# A nanobody against the antibiotic biosynthesis monooxygenase domain protein of Leadbettera azotonutricia

Target sequence: MKPCSCLLYLFSMLIRYNTAITLIRKDYMVKVIATNYLNPDKAKDAEPIFRELIAATRKEKGCIEYRLFKKNGEPGVYVFIEEWESQPILDKHMASEHFTRLIPQIDKFKIKDMGVQILEEFK

Starting nanobody, numbered sequentially along the chain: EVQLQASGGGFVQPGGSLRLSCAASGSTFDFVVMGWFRQAPGKEREFVSAIFKYYDGYSYYADSVKGRFTISRDNSKNTVYLQMNSLRAEDTATYYCAPALILDDDFEALYWGQGTQVTVSS

Computed backbone of the complex, before any changes:
């Protein structure tokens, strides 16, 4: 016996409704500035690890921006500028396999703790 | 290579408090996410709480422990703590600390160390 067309239509509406509720609840974007202070003499050795982290991170659902910059005039200082669809999406990134594997490898090059700013856009 | 030692369990009355500790020996207590998990007799292990190394102690709690348990981290001592307040009989379990990550929206332990027994009974 085939399912009723009305039942399939109602199921489709329920799926769309849940999607809409999810989007409404979590529509703030989150901006992150993460400053990495590396030993200038060794910083180039960390760059392949940064490249792997960037490549994996850009594949994550909800990653809007993930870019790394060298700070002018300050050798060894690398700044991530990131944007995420929501705080829960950022949370998943920070607990991801690639983040939890690669960040400790980068930590070996650091001369002090990473500076992190998690920002909400002022509108 | 990483040695994880959970301690601080014991016998406590309902409504009481305990503080669990998880210390790593060696140079590798650098895991980004550390978590507490528990297993009651005859049940599967379940997530209790997690804390990030970075982001000012950013932390998560299972719904069953929110408001009663507090996770904290002291990086200078390579130690993670679980302060358990307002304990209930259903909190009786062996508690384990482990490095963790999120897979499929759930915290998963990377591996397990020795646990510490918490027993809540009159």
């Amino acid at each position: 016996m085939k399912p009723c067309s009305c039942l399939l239509y109602l199921f489709s509406m329920l799926i769309r409704y849940n999607t809409a509720i999810t989007l409404i609840r979590k529509d703030y974007m989150v901006k992150v500035i993460a400053t990495n202070y590396l030993n200038p003499d060794k910083a180039k050795d960390a760059e392949p690890i940064f490249r792997e982290l960037i490549a994996a991170t850009r594949k994550e659902k909800g990653c809007i921006e993930y870019r790394l910059f060298k700070k002018n005039g300050e050798p060894g200082v690398y700044v991530f500028i990131e944007e995420w669809e929501s705080q829960p999406i950022l949370d998943k990134h920070m607990a991801s396999e690639h983040f939890t594997r690669l960040i400790p490898q980068i930590d070996k090059f650091k001369i002090k703790d990473m500076g992190v700013q998690i920002l909400e856009e002022f509108k | 290579e990483v040695q994880l030692q959970a301690s601080g369990g014991g016998f406590v009355q309902p409504g009481g408090s305990l503080r669990l500790s998880c210390a790593a020996s060696g140079s590798t207590f650098d895991f980004v996410v550390m978590g507490w998990f528990r297993q009651a007799p005859g049940k599967e292990r379940e997530f209790v709480s997690a804390i990030f190394k970075y982001y000012d102690g950013y932390s998560y709690y299972a719904d069953s422990v929110k408001g009663r348990f507090t996770i904290s981290r002291d990086n200078s001592k390579n130690t993670v703590y679980l302060q358990m307040n307002s304990l209930r009989a259903e909190d009786t379990a062996t508690y384990y600390c482990a490095p963790a990550l999120i897979l499929d929206d759930d915290f998963e332990a990377l591996y397990w160390g020795q646990g510490t027994q918490v027993t809540v009974s009159s």

Every structure described here, and every gain, loss or tie, is a computational estimate rather than a measurement.

## 1. p.Leu110Lys

Leu110 lies in the nanobody's CDR3. The starting design cannot be placed reliably on the target, so we have no contacts to assign to it. The predicted consequence of p.Leu110Lys for complex formation is a gain. The lysine hydrogen-bonds to target Thr100, which a leucine side chain cannot do, and this may help locate the loop. The mutant becomes the baseline.

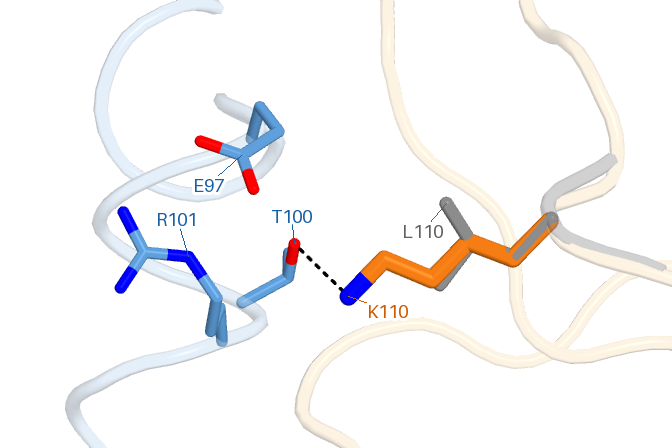
The p.Leu110Lys site near target Glu97, Thr100 and Arg101, with the old binder laid onto the new pose, the old side chain gray, the new one orange and target residues blue. Throughout, dashed lines are the polar contacts of just the one model drawn; the description keeps to bonds found in a majority of the models.

## 2. p.Leu101Gln

Leu101, also in CDR3, rests against target Glu97. In our screen, p.Leu101Gln is predicted to weaken binding. The mutant has no dependable pose. Although glutamate ends in a charge, its stem is aliphatic, and a hydrocarbon neighbor may suit it better than an amide. We keep leucine.

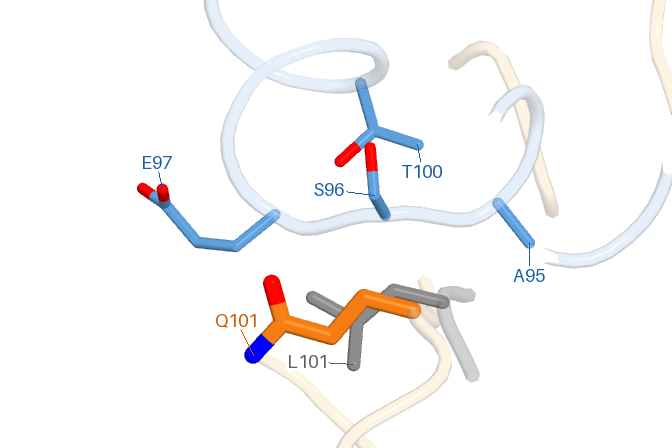
The p.Leu101Gln site beside target Ala95, Ser96, Glu97 and Thr100.

## 3. p.Val33Pro

Val33 in CDR1 touches Ala95 on a target helix. Following p.Val33Pro, the target is expected to be bound far less well than by the baseline. No convincing complex emerges. Proline removes a backbone NH and restricts the chain, so it may distort the base of CDR1 as well as the contact itself. Valine stays.

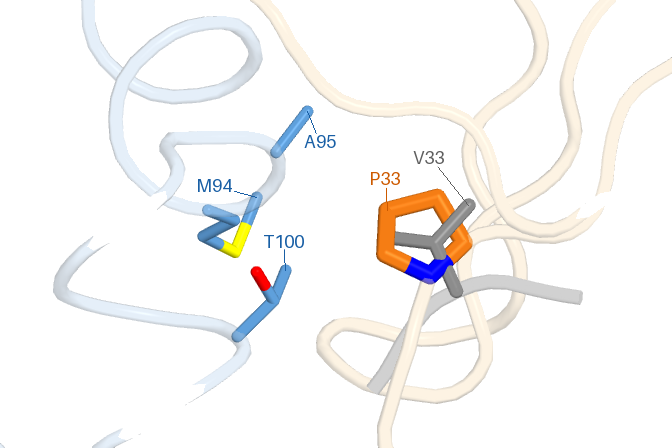
The p.Val33Pro site with target Met94, Ala95 and Thr100.

## 4. p.Leu101Asp

Here aspartate replaces the CDR3 leucine that lies against target Glu97. For complex formation, p.Leu101Asp means a large predicted loss. The nanobody's placement becomes uncertain, plausibly because the change both removes nonpolar surface and brings a negative charge toward another. It is not carried forward.

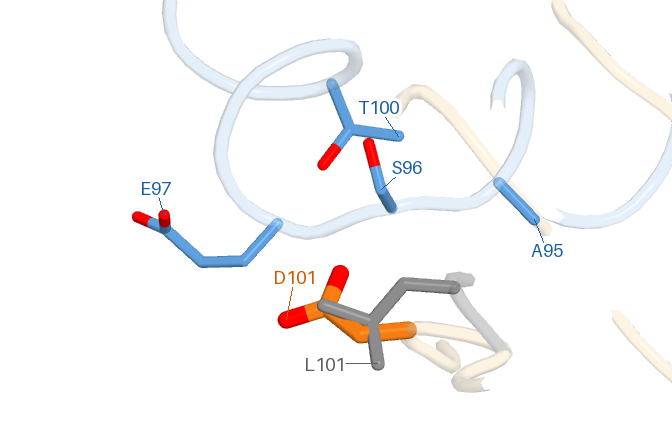
The p.Leu101Asp site near target Ala95, Ser96, Glu97 and Thr100.

## 5. p.Leu101Ile

This change swaps the same leucine, the neighbor of target Glu97, for its isomer. The calculations leave binding about the same with p.Leu101Ile. The pose shifts, isoleucine settles against target Ala95 and Thr100, and the nanobody's Tyr55 loses its hydrogen bond to target Asp91. A hydrophobe of this size seems acceptable even when it sits differently. With nothing gained, the baseline keeps leucine.

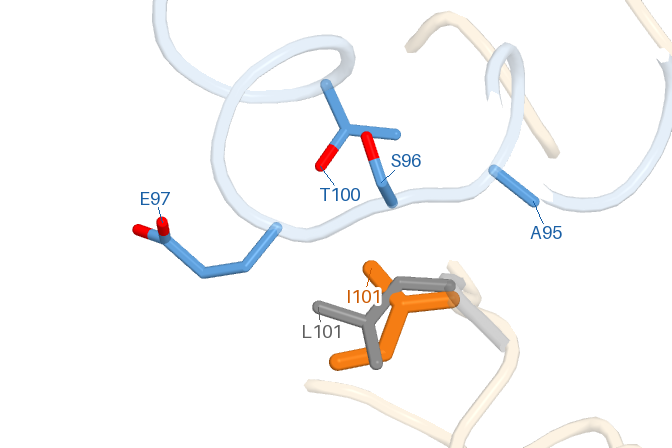
The p.Leu101Ile site among target Ala95, Ser96, Glu97 and Thr100.

## 6. p.Leu101Ala

Alanine trims the side chain that reaches target Glu97 to a methyl group. After p.Leu101Ala, predicted binding is far poorer than the baseline's. There is no trustworthy pose to inspect, but the comparison with leucine and isoleucine suggests that the position needs bulk as well as nonpolar character. Leucine remains.

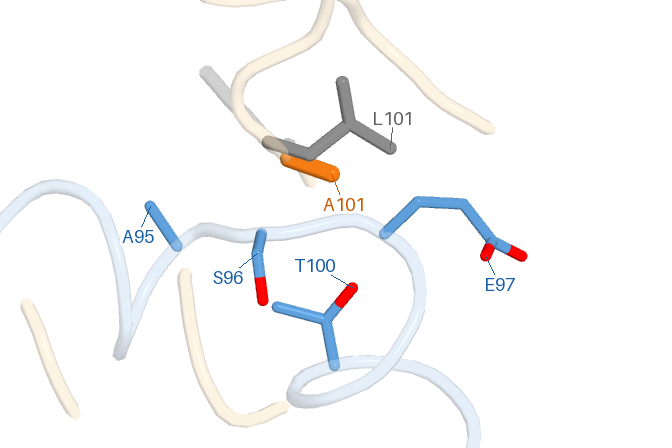
The p.Leu101Ala site facing target Ala95, Ser96, Glu97 and Thr100.

## 7. p.Gly57Arg/p.Lys110Arg

Gly57 in CDR2 has no consistent contact with the target, while the nanobody's Lys110 hydrogen-bonds to target Thr100. Together, the changes make no real difference to predicted complex formation. The pose moves, Arg57 finds no lasting partner, and Arg110 only grazes target Glu97. Neither arginine appears to secure anything, though their effects cannot be separated. We keep neither.

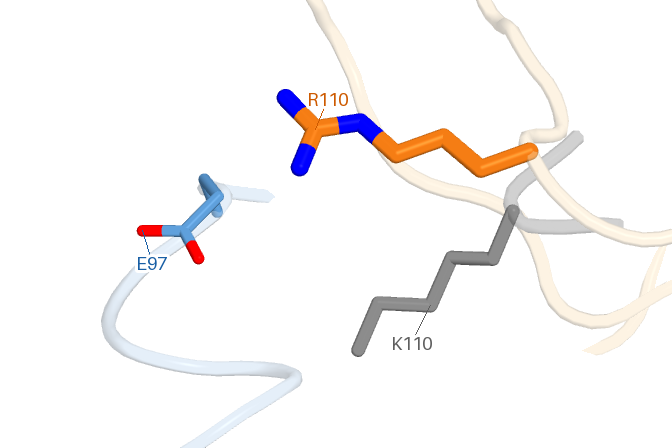
The p.Lys110Arg site near target Glu97, with the old binder laid onto the new pose.

## 8. p.Tyr55Val/p.Tyr58Arg

Both tyrosines belong to CDR2. Tyr55 hydrogen-bonds to target Gln87 and Asp91 and lies against Gln87, Leu90, Met94 and Ile118, whereas Tyr58 just brushes Asp91. Our screen predicts that p.Tyr55Val/p.Tyr58Arg greatly strengthens binding.

In a shifted pose, Val55 retains the nonpolar contacts with target Met94 and Ile118. Arg58 lies along Gln87 and Asp91, forming a salt bridge with the latter, and the nanobody's Phe52 now meets Asp91 too. The charge pair is an attractive explanation, but the smaller residue at 55 could also let the loop seat better, so the credit is shared. This mutant is the new baseline.

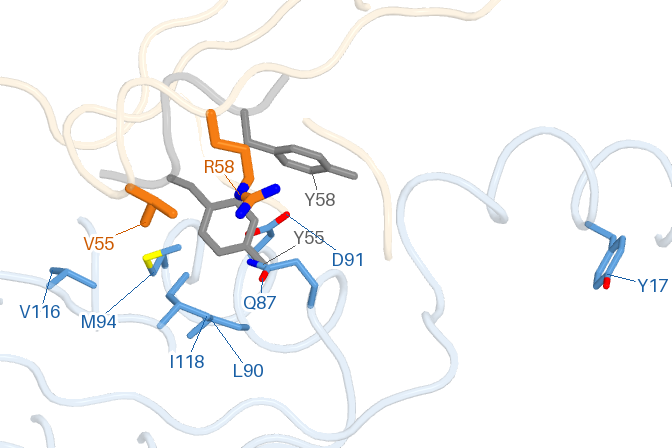
The p.Tyr55Val/p.Tyr58Arg sites, with target residues including Gln87, Leu90, Asp91, Met94 and Ile118.

## 9. p.Arg58Gln/p.Leu101Trp

The nanobody's Arg58 contacts target Gln87 and pairs with Asp91, and its Leu101 leans on Glu97. With p.Arg58Gln/p.Leu101Trp, the target is expected to be held much less well than by the baseline. The model gives no reliable arrangement. Glutamine cannot make the salt bridge and tryptophan may be too large for its site, but either or both could be responsible. Both are dropped.

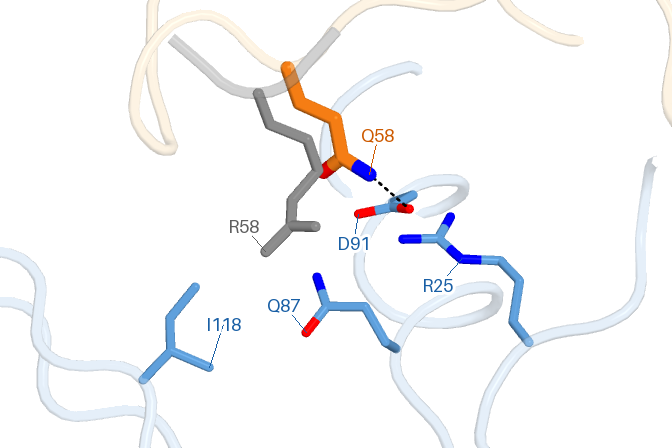
The p.Arg58Gln site with target Arg25, Gln87, Asp91 and Ile118.

## 10. p.Val55Gln

Val55 in CDR2 sits against target Met94 and Ile118. The computed effect of p.Val55Gln on complex formation is a gain. Glutamine keeps those contacts and hydrogen-bonds to target Gln87 and Asp91, as the original tyrosine did, although the nanobody's Tyr54 gives up a hydrogen bond to target Asp107. An aliphatic stem with a polar tip seems well matched to this mixed surface. Gln55 joins the baseline.

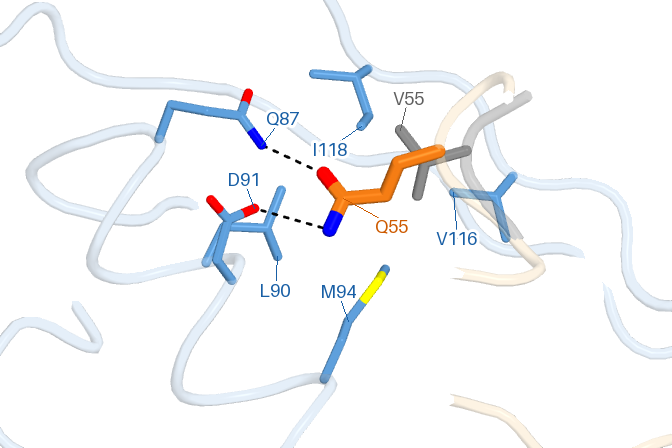
The p.Val55Gln site amid target Gln87, Leu90, Asp91, Met94, Val116 and Ile118.

## 11. p.Tyr54Glu/p.Leu101Thr

Tyr54 in CDR2 covers target Met114 and Val116, and Leu101 in CDR3 touches Glu97. In the screen, p.Tyr54Glu/p.Leu101Thr is predicted to weaken binding severely. No well-defined complex remains. Each change puts a smaller, more polar residue at a packing contact, and we cannot say which costs more. The baseline stands.

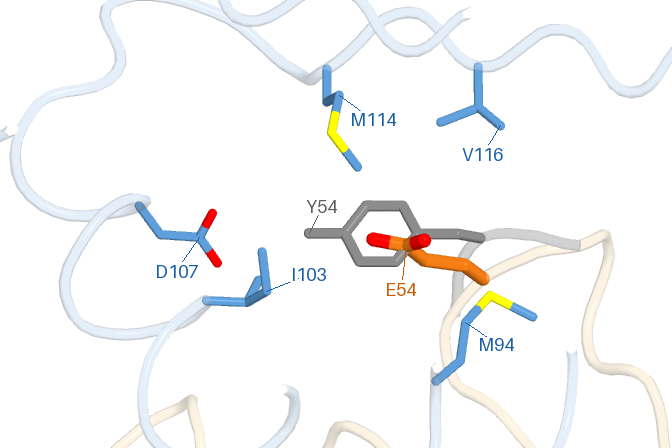
The p.Tyr54Glu site near target Met94, Ile103, Asp107, Met114 and Val116.

## 12. p.Phe52Leu

Phe52 in CDR2 spans Asp91, Met94 and Ala95 along a target helix. Following p.Phe52Leu, modelled binding falls far below the baseline's. Leucine reaches only Met94. The nanobody's Tyr54 trades target Val116 for Phe99, and its Gln55 no longer hydrogen-bonds to Gln87 or Asp91. The broad ring probably both covers the helix and holds its CDR2 neighbors in position. Phenylalanine is retained.

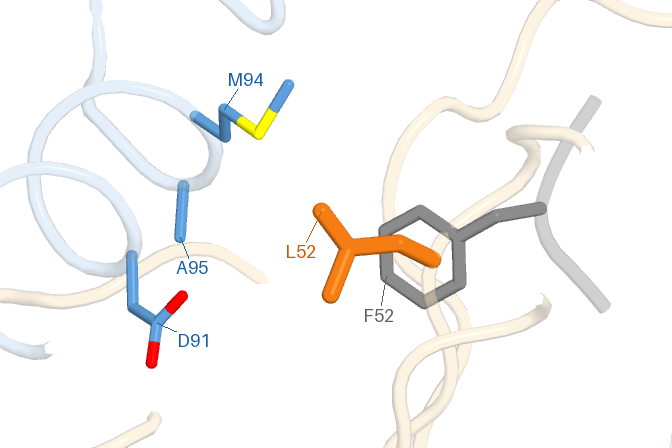
The p.Phe52Leu site against target Asp91, Met94 and Ala95.

## 13. p.Phe107Trp

The nanobody's Phe107, in CDR3, makes no persistent contact with the target. For complex formation, p.Phe107Trp brings a predicted gain. The larger indole reaches target Ala95, whose small side chain leaves room for a ring to approach the helix. An unfavorable approach between the nanobody's Asp30 and target Asp107 also disappears, and either effect may contribute. Trp107 enters the baseline.

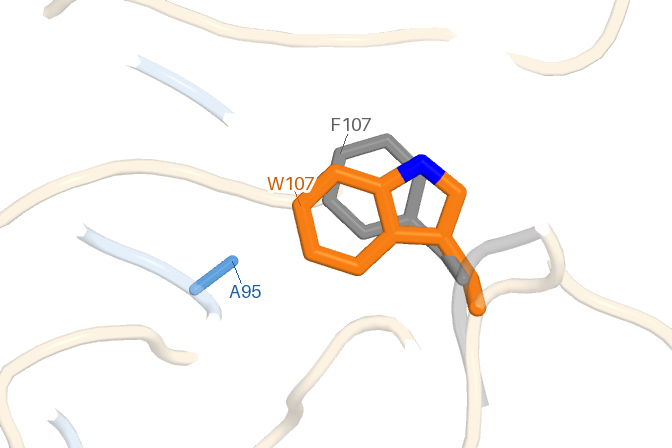
The p.Phe107Trp site beside target Ala95.

## 14. p.Phe52Asn

A small amide now replaces the CDR2 ring that lies across target Asp91, Met94 and Ala95. The calculations predict much weaker binding for p.Phe52Asn. Asparagine hydrogen-bonds to the backbone of Met94 but loses the ring's packing. The nanobody's Tyr54 exchanges target Val116 for Ile103, and its Gln55 loses the hydrogen bond to Gln87. As with leucine, removing the ring seems to unsettle the loop, and a polar contact does not compensate. We keep Phe52.

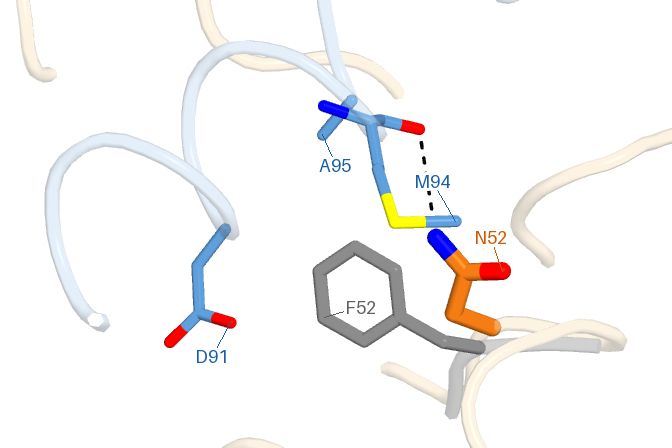
The p.Phe52Asn site with target Asp91, Met94 and Ala95.

## 15. p.Tyr54Asp/p.Asp105Glu

Tyr54 in CDR2 rests on target Met114 and Val116, while Asp105 in CDR3 forms a salt bridge with target Lys92. After p.Tyr54Asp/p.Asp105Glu, the target is predicted to be bound far worse than by the baseline. The pose is no longer credible. A carboxylate looks ill-suited to a nonpolar patch near target Asp107, but lengthening residue 105 could also disturb its salt bridge, and this mutant does not distinguish the two. Neither change is kept.

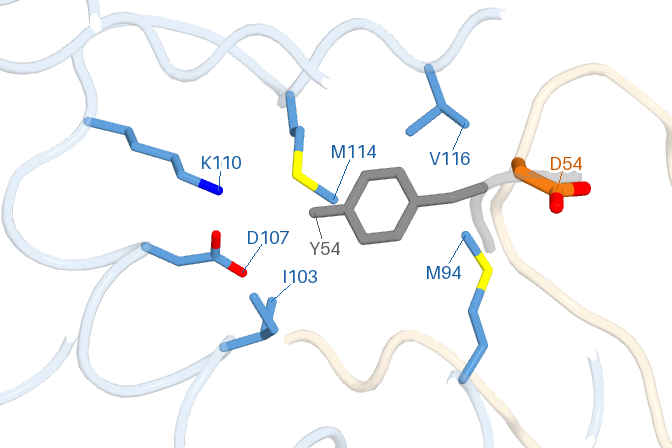
The p.Tyr54Asp site near target Ile103, Asp107, Lys110, Met114 and Val116, with the mutant laid onto the earlier design's pose.

## 16. p.Ile102Lys

Ile102 in CDR3 nestles against target Lys92 and Ala95, and its backbone hydrogen-bonds to that of Ala95. The computed consequence of p.Ile102Lys is a large loss in complex formation. The backbone bond survives, but the side-chain packing goes, as do the contacts of nanobody Val32 with target Thr100 and nanobody Leu101 with target Glu97. Lysine probably fits less snugly, and its charge may be unwelcome beside Lys92. Isoleucine stays.

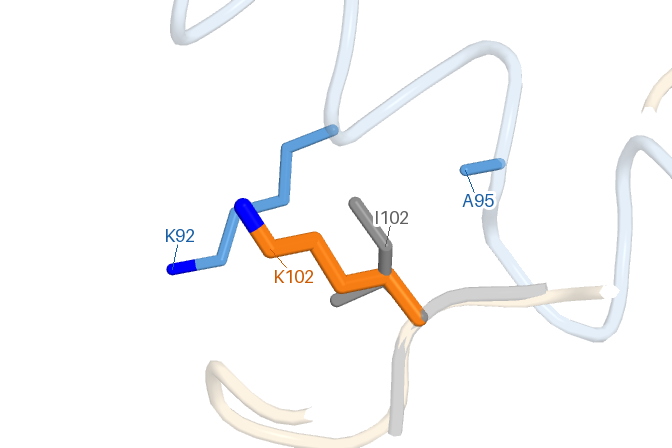
The p.Ile102Lys site next to target Lys92 and Ala95.

## 17. p.Val33Lys

Lysine replaces the CDR1 valine that contacts target Ala95. Our screen predicts that p.Val33Lys sharply weakens binding. The nanobody cannot be positioned with any certainty. A long, charged side chain is probably hard to accommodate here, and together with the proline result this suggests a site suited to valine's compact shape and ordinary backbone. The change is discarded.

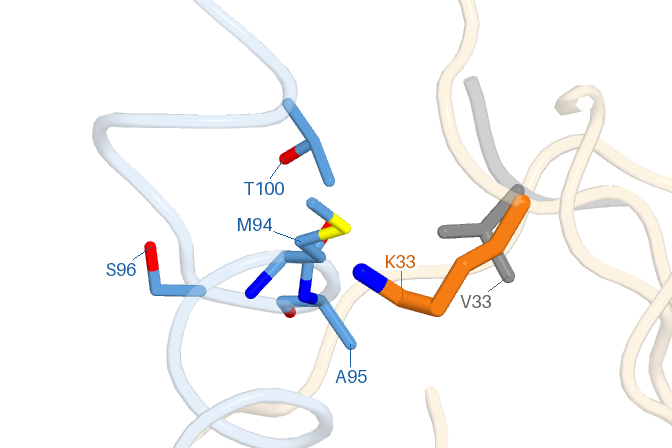
The p.Val33Lys site near target Met94, Ala95, Ser96 and Thr100, with the mutant laid onto the earlier design's pose.

## 18. p.Tyr54Asn

This time the CDR2 tyrosine over target Met114 and Val116 is changed alone, to an uncharged residue. With p.Tyr54Asn, the target is expected to be bound much less well than by the baseline. Asparagine makes no stable contact, and neighboring Gln55 loses its hydrogen bonds to target Gln87 and Asp91 and its contact with Ile118. No added charge is needed for this loss, so the missing ring may also account for much of the decline in the glutamate and aspartate double mutants. Tyr54 is retained.

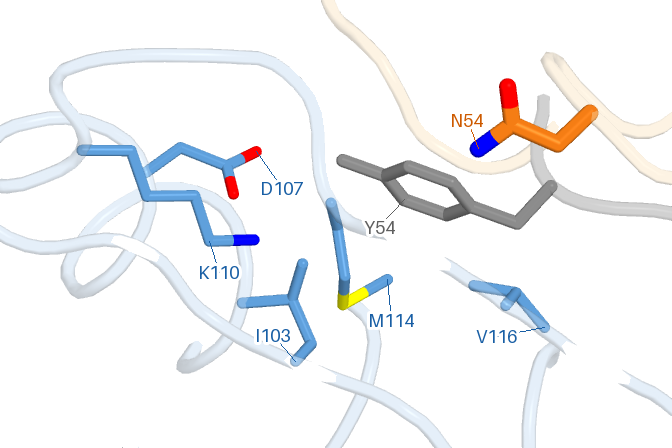
The p.Tyr54Asn site with target Ile103, Asp107, Lys110, Met114 and Val116.

## The best design and what the target wants

The best design is mutant 13, which carries p.Tyr55Gln/p.Tyr58Arg/p.Phe107Trp/p.Leu110Lys relative to the start. It is predicted to bind far better than the starting nanobody, with a confidently modelled interface.

Final sequence: EVQLQASGGGFVQPGGSLRLSCAASGSTFDFVVMGWFRQAPGKEREFVSAIFKYQDGRSYYADSVKGRFTISRDNSKNTVYLQMNSLRAEDTATYYCAPALILDDDWEAKYWGQGTQVTVSS

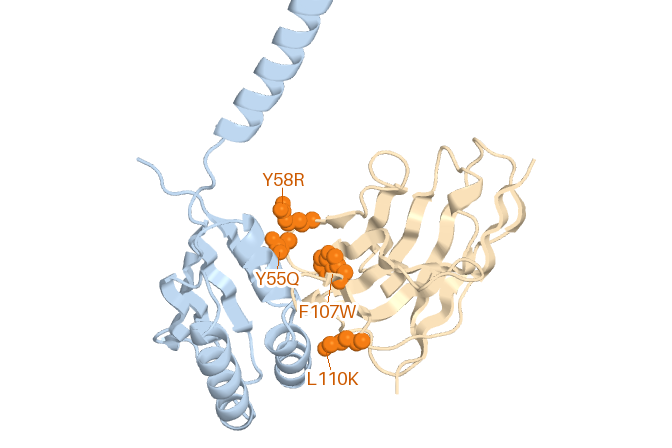
The whole final complex, with the target pale blue, the nanobody pale orange and the side chains that differ from the start as orange spheres.

The predictions favor close nonpolar packing around target Met94 and Ala95. On the nanobody, that means an aromatic ring at 52, compact valine at 33, isoleucine at 102 and tryptophan at 107. Position 101 suits a medium-sized aliphatic residue, leucine or isoleucine, while Tyr54 supplies a ring to cover target Met114 and Val116. Nanobody Val32 also touches target Phe99, Thr100 and Ile103, though it was never varied.

Around this core, the models favor polar side chains that reach a specific partner. The nanobody's Gln55 hydrogen-bonds to target Gln87 and Asp91 while lying against Met94 and Ile118, and its Lys110 hydrogen-bonds to both the side chain and backbone of target Thr100. Target Asp91 also engages nanobody Arg58 and framework Tyr60, and nanobody Lys53 and Asp105 form salt bridges with target Asp113 and Lys92, respectively. The individual worth of these last residues is untested.

The predictions argue against replacing the rings at nanobody positions 52 and 54 with smaller side chains, putting a small or polar residue at 101, placing lysine at 33 or 102, or introducing proline at 33. New polar contacts look most useful when they leave the existing packing intact.